# Reshaping a minibinder against Mb2035

The target is Mb2035, an uncharacterized protein from Mycobacterium bovis: MLSKSKRSCRRRETLRIGEKMSAPITNLQAAQRDAIMNRPAVNGFPHLAETLRRAGVRTNTWWLPAMQSLYETDYGPVLDQGVPLIDGVAEVPAFDRTALVTALRADQAGQTSFREFAAAAWRAGVLRYVVDLENRTCTYFGLHDQTYMEHYAAVEPSGGAPTS

Our starting design is a 76-residue helical minibinder: MTIKEKMQEAVLKFIDKAGRHSYEAYVALYSYIEQVFDKGATKEEQEKILKELESINKRLGDPEVEKLLKEIRELI

Predicted starting complex, target first:
């Protein structure tokens, strides 16, 4: 039986052998690999986000509990369907900002896997969240137009012009 | 386990530990390994992938992955 992680990985393959690779998928995957190879010693997300932005990624959206993700890029969109958090019908939890922030800090501290974070965010009433790479925001959406937003810092260019 | 399988098992352990911001990047690495081996991975390509996995695990420090990487090193 395939693990949940292995099942998620199988769904990223969209091209047949011998065809030219899709530019949006190829570009995104290359940028993602570059980001994990060149992470700084401290706080990796702003670096990862900047790497994706330089590659033309504008937004990334995650829908919960479906575990579906969309990257909108200058080369076109990339949609990824993961393994849903639930099976069947569920009521949407009330938006709980305190629980969401607790889950965010645990994830930022490296204490949870992504699937653990996503489950905690779903239980906190998050229906979707959006990373806006242009404005450097992460916005979490719940019922009744409830939202929570965080900014992340800009990153100094790596390997580019010297800084003073 | 084959070299490919050992490499992908290491990446699965990275995926299981990945936070929300790096998760998709490790999934992309898993897919990349699949693609390289489907085309008949050269020893040079295998060495390059192994170096990438070693670099990641130098930061993450997973002892089970360290064992896999040493096994891969012996097989390349």
């Amino acid at each position: 039986m395939l693990s949940k992680s292995k099942r998620s990985c199988r769904r990223r393959e969209t091209l047949r052998i011998g065809e030219k690779m899709s530019a949006p998928i190829t570009n995104l995957q290359a940028a993602q690999r570059d980001a994990i190879m060149n992470r700084p010693a401290v706080n990796g997300f702003p670096h990862l986000a900047e790497t994706l932005r330089r590659a033309g990624v504008r937004t990334n959206t995650w829908w919960l509990p479906a575990m579906q993700s969309l990257y909108e890029t200058d080369y076109g969109p990339v949609l990824d369907q993961g393994v849903p958090l639930i099976d069947g019908v569920a009521e949407v939890p009330a938006f709980d900002r305190t629980a969401l922030v607790t889950a965010l800090r645990a994830d930022q501290a490296g204490q949870t896997s992504f699937r653990e974070f996503a489950a905690a965010a779903w239980r906190a009433g998050v229906l979707r969240y959006v990373v806006d790479l242009e404005n450097r925001t992460c916005t979490y959406f719940g019922l009744h137009d409830q939202t929570y937003m965080e900014h992340y810092a800009a990153v100094e260019p790596s390997g580019g012009a010297p800084t003073s | 386990m084959t070299i490919k399988e050992k490499m992908q098992e290491a990446v699965l352990k990275f995926i299981d530990k990945a936070g929300r911001h790096s998760y998709e990047a490790y999934v992309a690495l898993y897919s990349y390994i699949e693609q390289v081996f489907d085309k008949g991975a050269t020893k040079e390509e295998q060495e390059k992938i192994l170096k990438e996995l070693e670099s990641i695990n130098k930061r993450l420090g997973d002892p089970e992955v360290e064992k896999l990487l040493k096994e891969i090193r012996e097989l390349i």

In the starting model, the binder's first loop lies against the target's Phe45, Asp107, Phe114 and Phe117. Its second and third helices meet a target stretch bearing Gln32, Arg33, Ile36, Met37 and Arg39. Every structure and binding effect here is computed rather than measured.

Each mutant is built on the best design so far, the template, and compared with it. Substitutions are always in the binder.

## Lysine 17 to glutamine, arginine 20 to tryptophan

Lys17 grazes the target's Ser113, while Arg20 pairs with its Asp107, hydrogen-bonds to Tyr140 and rests against Phe114 and Phe117. What do glutamine and tryptophan here do to binding?

They severely impair predicted binding, and we keep the template. The model cannot place this mutant reliably. Losing arginine's polar contacts is a plausible cause, though the substitutions are not tested separately.

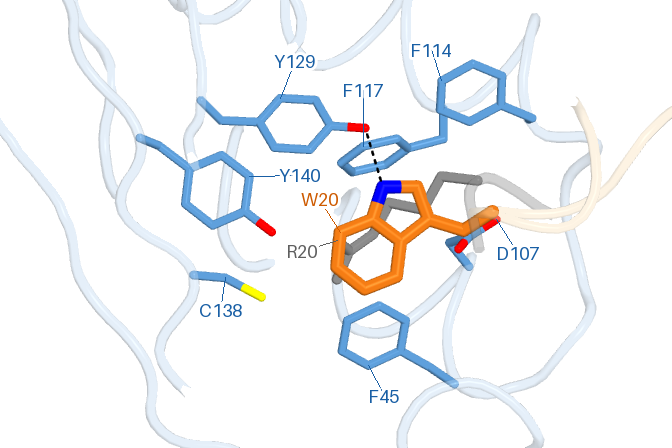
Arginine 20 to tryptophan, with the old side chain gray, the new one orange, and target residues, including Asp107, Phe114 and Tyr140, blue. The close-ups each come from a single predicted structure, whose polar contacts are dashed; the text goes by what most predictions agree on, which may be fewer bonds.

## Glutamate 24 to isoleucine

Glu24 lies against the target's Trp62 and Tyr71, near the similarly charged Asp80. Does an isoleucine mutant bind less or more avidly?

Less avidly, the prediction says, so the template stays. No dependable pose emerges; perhaps a branched, nonpolar side chain fits this partly polar spot poorly.

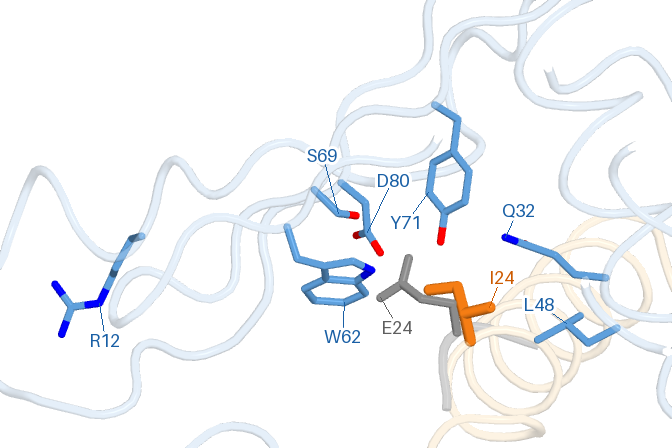
Glutamate 24 to isoleucine, beside target Trp62, Tyr71 and Asp80.

## Histidine 21 to aspartate, arginine 59 to lysine

His21 touches the target's Phe45, and Arg59, in the third helix, presses against another positive residue, target Arg39. What is your best estimate: does this pair strengthen, weaken or preserve binding?

It strengthens binding greatly, by the computed estimate, and becomes the template. Asp21 forms a salt bridge with target Arg39 and contacts Gly44 and Phe45, while Lys59 hydrogen-bonds to that arginine's backbone. Together they appear to trade repulsion for attraction.

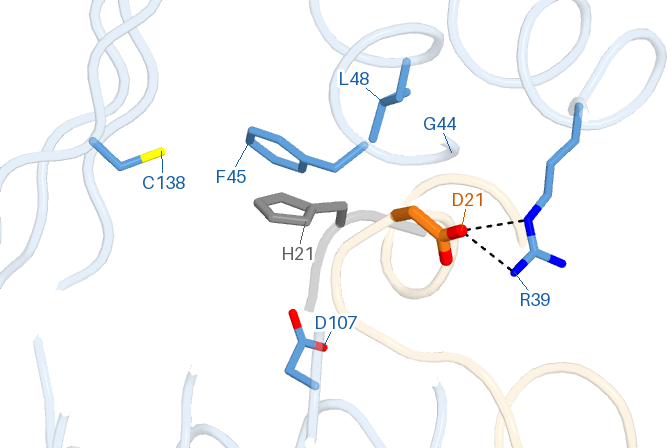
Histidine 21 to aspartate, beside target Arg39, Gly44 and Phe45.

## Serine 31 to asparagine

Ser31, in the second helix, only brushes the target's Arg12 and Gln29. Does an asparagine mutant hold on more tightly?

Seemingly not; its modelled grip stays similar, and we keep serine. Asn31 hydrogen-bonds to the backbone of target Thr14, but the binder's first helix exchanges some contacts for others, so gains and losses may cancel.

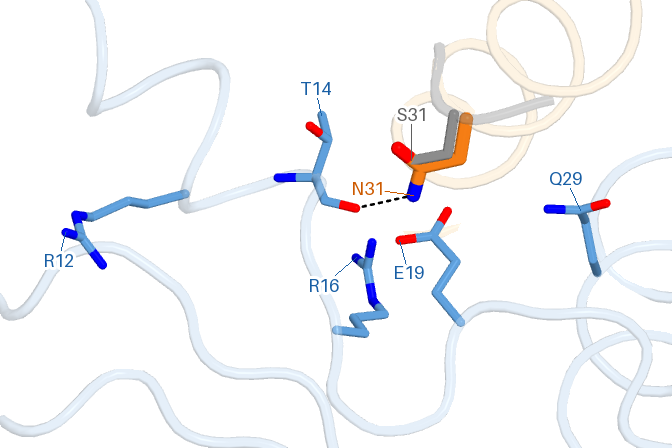
Serine 31 to asparagine, near target Arg12, Thr14 and Gln29.

## Aspartate 38 to leucine

Asp38, further along that helix, has no lasting contact with the target. Is leucine a gain-of-affinity substitution?

No, predicted affinity falls sharply, and aspartate stays. The mutant's placement is uncertain, and interface contacts do not explain the loss.

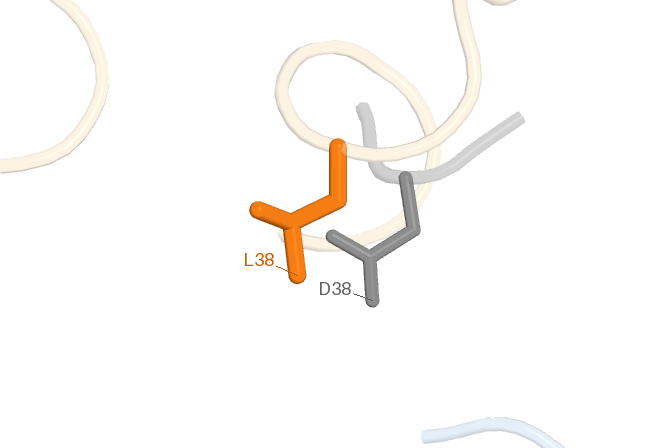
Aspartate 38 to leucine, with the old binder laid onto the new pose and no target residue near enough to draw.

## Alanine 25 to glycine, serine 31 to lysine

Consider this pair in the second helix, where Ala25 rests on the target's Gln32 and Ile36, and Ser31 skims its Arg12 and Gln29. Do the substitutions raise, lower or preserve binding?

They raise predicted binding substantially, and both enter the template. Gly25 and Lys31 touch the target only lightly, the lysine near Asp80, and binder Glu24 no longer sits close to that aspartate. Better charge balance and extra room may both help; we cannot divide the credit.

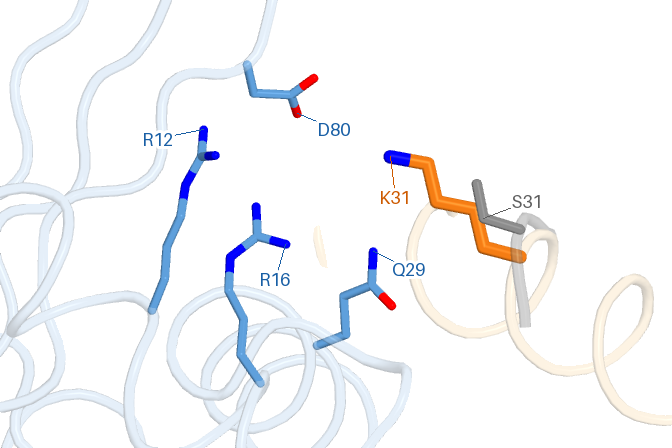
Serine 31 to lysine, near target Gln29 and Asp80.

## Arginine 20 to lysine

Arg20 nestles among the target's Phe45, Phe114, Phe117 and Tyr129, hydrogen-bonding to Asp107 and Tyr140. Can you explain what lysine does to binding?

It leaves computed binding about unchanged, so arginine remains. Lys20 loses the bond to target Tyr140 but keeps the backbone hydrogen bond with Asp107 and most aromatic neighbours. Either long, positive side chain apparently serves.

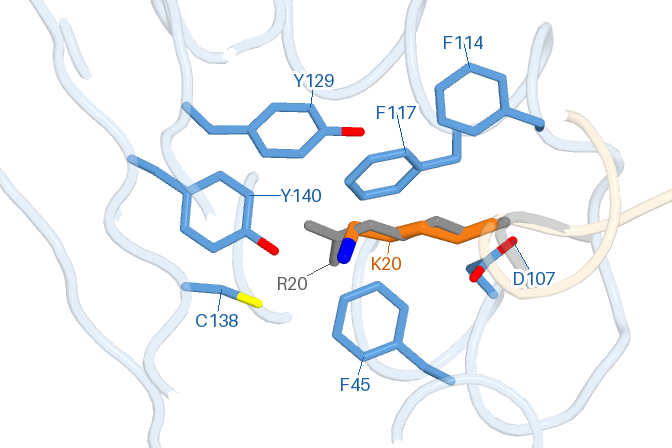
Arginine 20 to lysine, among target Asp107, Phe114, Phe117 and Tyr129.

## Glutamate 24 to serine

Glu24 now contacts the target's Gln32 and Trp62 and hydrogen-bonds to Tyr71. Would you say a serine mutant binds less or more avidly?

More avidly, in the prediction, and it becomes the template. Ser24 hardly reaches the target, while binder Arg20 regains its salt bridge with target Asp107. Given isoleucine's earlier result, small size may be what lets the neighbouring loop settle.

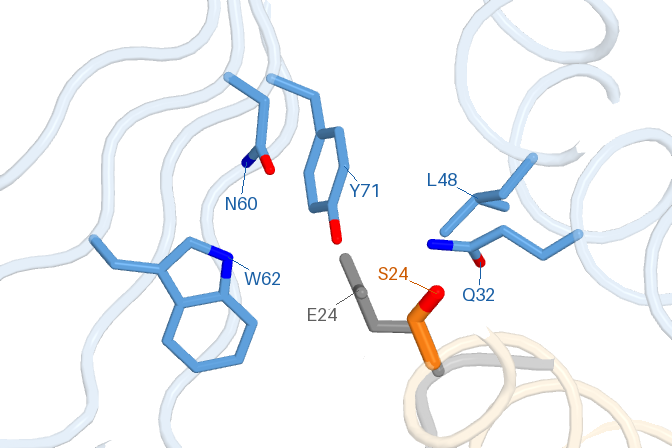
Glutamate 24 to serine, near target Gln32, Leu48 and Tyr71.

## Serine 22 to alanine, glutamine 35 to glutamate

Ser22, in the loop, leans on target Arg39; Gln35, in the second helix, touches target Met21 and hydrogen-bonds to Gln29. Would you expect this pair to strengthen, weaken or preserve binding?

It preserves binding, by the model's estimate, and the template stands. Ala22 keeps serine's contact, while Glu35 loses the hydrogen bond. New packing elsewhere, including binder Ala28 against target Arg33, may compensate.

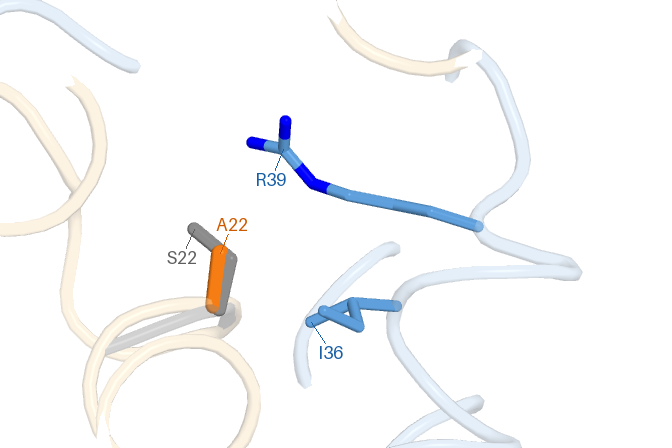
Serine 22 to alanine, beside target Ile36 and Arg39.

## Lysine 59 to aspartate

In this template, Lys59 makes only glancing contact with the target's Met37 and Arg39. Does reversing its charge tighten the hold?

Seemingly not; the predicted grip is similar, and lysine stays. Asp59 finds no steady partner, although binder Glu34 and Asp38 gain salt bridges with target Arg12. A positive charge at 59 appears dispensable.

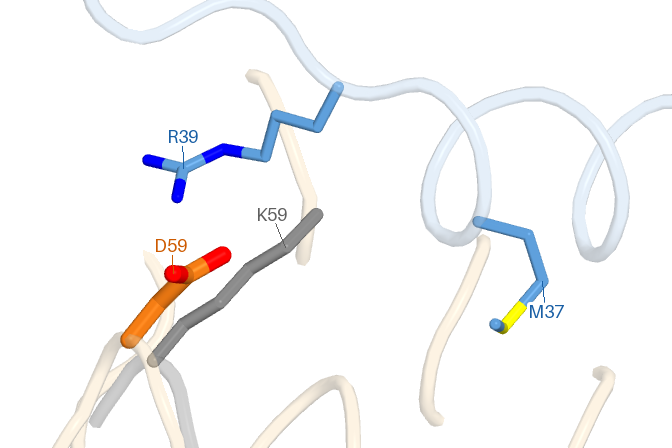
Lysine 59 to aspartate, near target Met37 and Arg39.

## Aspartate 21 to tyrosine, lysine 59 to phenylalanine

Asp21 pairs with target Arg39, which Lys59 just reaches. Do two aromatic replacements bring a gain in affinity?

No, they reduce predicted affinity, and neither is kept. The binder adopts a different pose, with both rings against the target stretch around Val83 and Pro84. Losing the salt bridge may release the loop from its site.

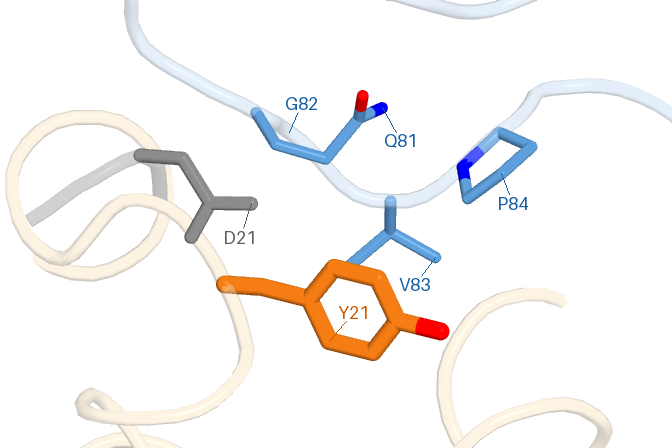
Aspartate 21 to tyrosine, by target Gln81 through Pro84, with the old binder laid onto the new pose.

## Leucine 29 to glutamine

Consider the second helix's Leu29, which lies against target Ile36. Does glutamine raise, lower or preserve binding?

It raises modelled binding and joins the template. The binder's new Gln29 hydrogen-bonds to target Arg33, suggesting that an amide partner for this arginine is worth more than the hydrophobic contact it replaces.

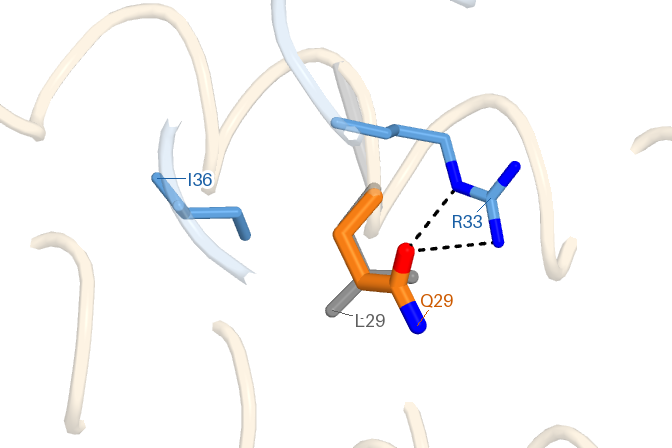
Leucine 29 to glutamine, beside target Arg33 and Ile36.

## Glutamate 52 to methionine

Glu52, in the third helix, forms a salt bridge with the target's Arg33 and touches Met37. What does methionine do to binding?

It probably impairs predicted binding, so we retain glutamate. Met52 settles against target Ile36 and Met37, but the salt bridge goes, as does binder Lys59's hydrogen bond to the target backbone. The added packing may not repay those losses.

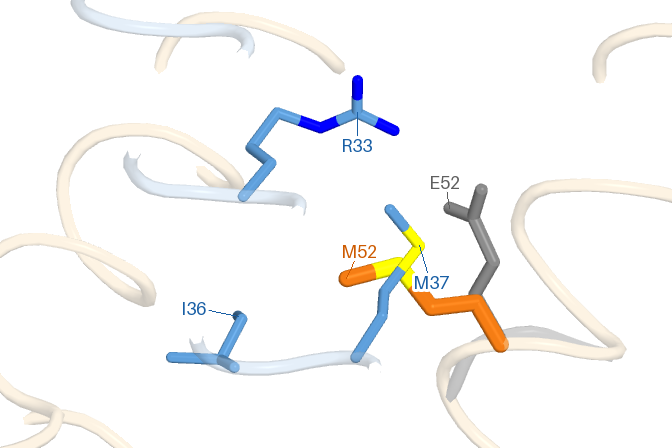
Glutamate 52 to methionine, beside target Arg33, Ile36 and Met37.

## Aspartate 21 to histidine, glutamine 29 to leucine

The binder's Asp21 and Gln29 engage target Arg39 and Arg33, respectively. With both starting residues restored, does it bind less or more avidly?

Far less avidly, by prediction, and the template stands. The pose changes: His21 moves beside target Asp107, Phe117 and Tyr140, where binder Arg20 normally sits, and Leu29 has no consistent contact. Removing partners for both target arginines likely destabilizes the previous arrangement.

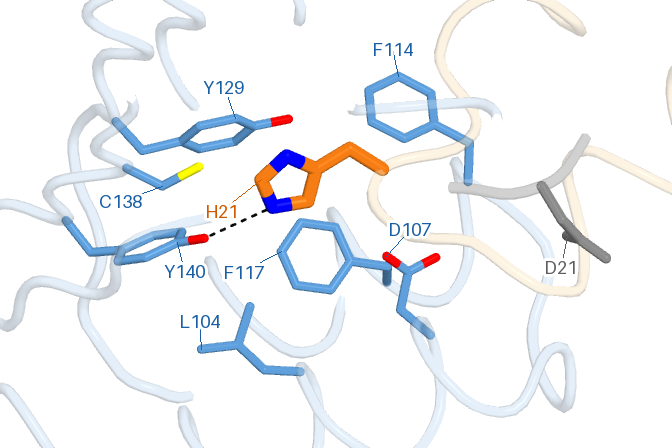
Aspartate 21 to histidine, near target Asp107, Phe117 and Tyr140, with the old binder laid onto the new pose.

## Lysine 59 to glutamine

Lys59 currently hydrogen-bonds to the backbone of target Arg39. By your estimate, does glutamine strengthen, weaken or preserve binding?

It preserves computed binding, and we keep lysine. Gln59 makes the same hydrogen bond, which evidently needs no charge.

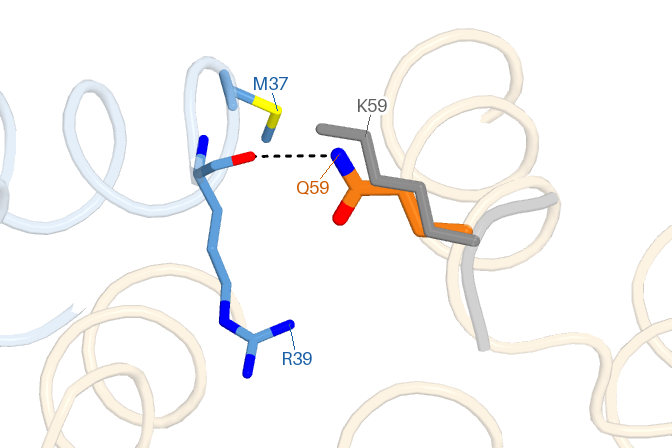
Lysine 59 to glutamine, near target Met37 and Arg39.

## What this target wants

The best design overall is: MTIKEKMQEAVLKFIDKAGRDSYSGYVAQYKYIEQVFDKGATKEEQEKILKELESINKKLGDPEVEKLLKEIRELI

It carries Asp21, Ser24, Gly25, Gln29, Lys31 and Lys59, and is predicted to bind far better than the start, with a confidently modelled interface.

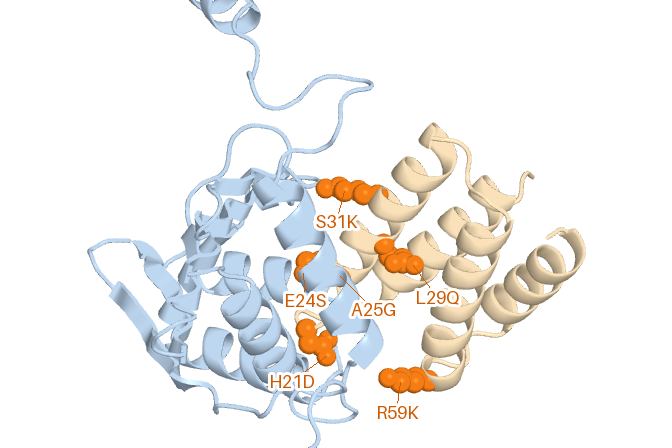
The final complex, with the target pale blue, the binder pale orange, and side chains that differ from the start as orange spheres.

The predictions favor a binder loop anchored by Ala18's backbone bond to target Phe114, by arginine or lysine at 20 in the aromatic pocket beside target Asp107, and by aspartate at 21 facing target Arg39. Along the binder's helices, they favor a small residue at 24, with glutamine at 29 and probably glutamate at 52 to engage target Arg33. Gly25 and Lys31 are supported as a pair, the lysine forming a salt bridge with target Asp80 in the final model. Position 59 accepts lysine, glutamine or aspartate.

The predictions discourage isoleucine at 24, leucine at 38 despite that position's lack of steady contact when tested, and aromatic replacements at 20 or 21, though these appear only in double mutants. On this surface, they generally favor well-placed polar partners over added hydrophobic bulk.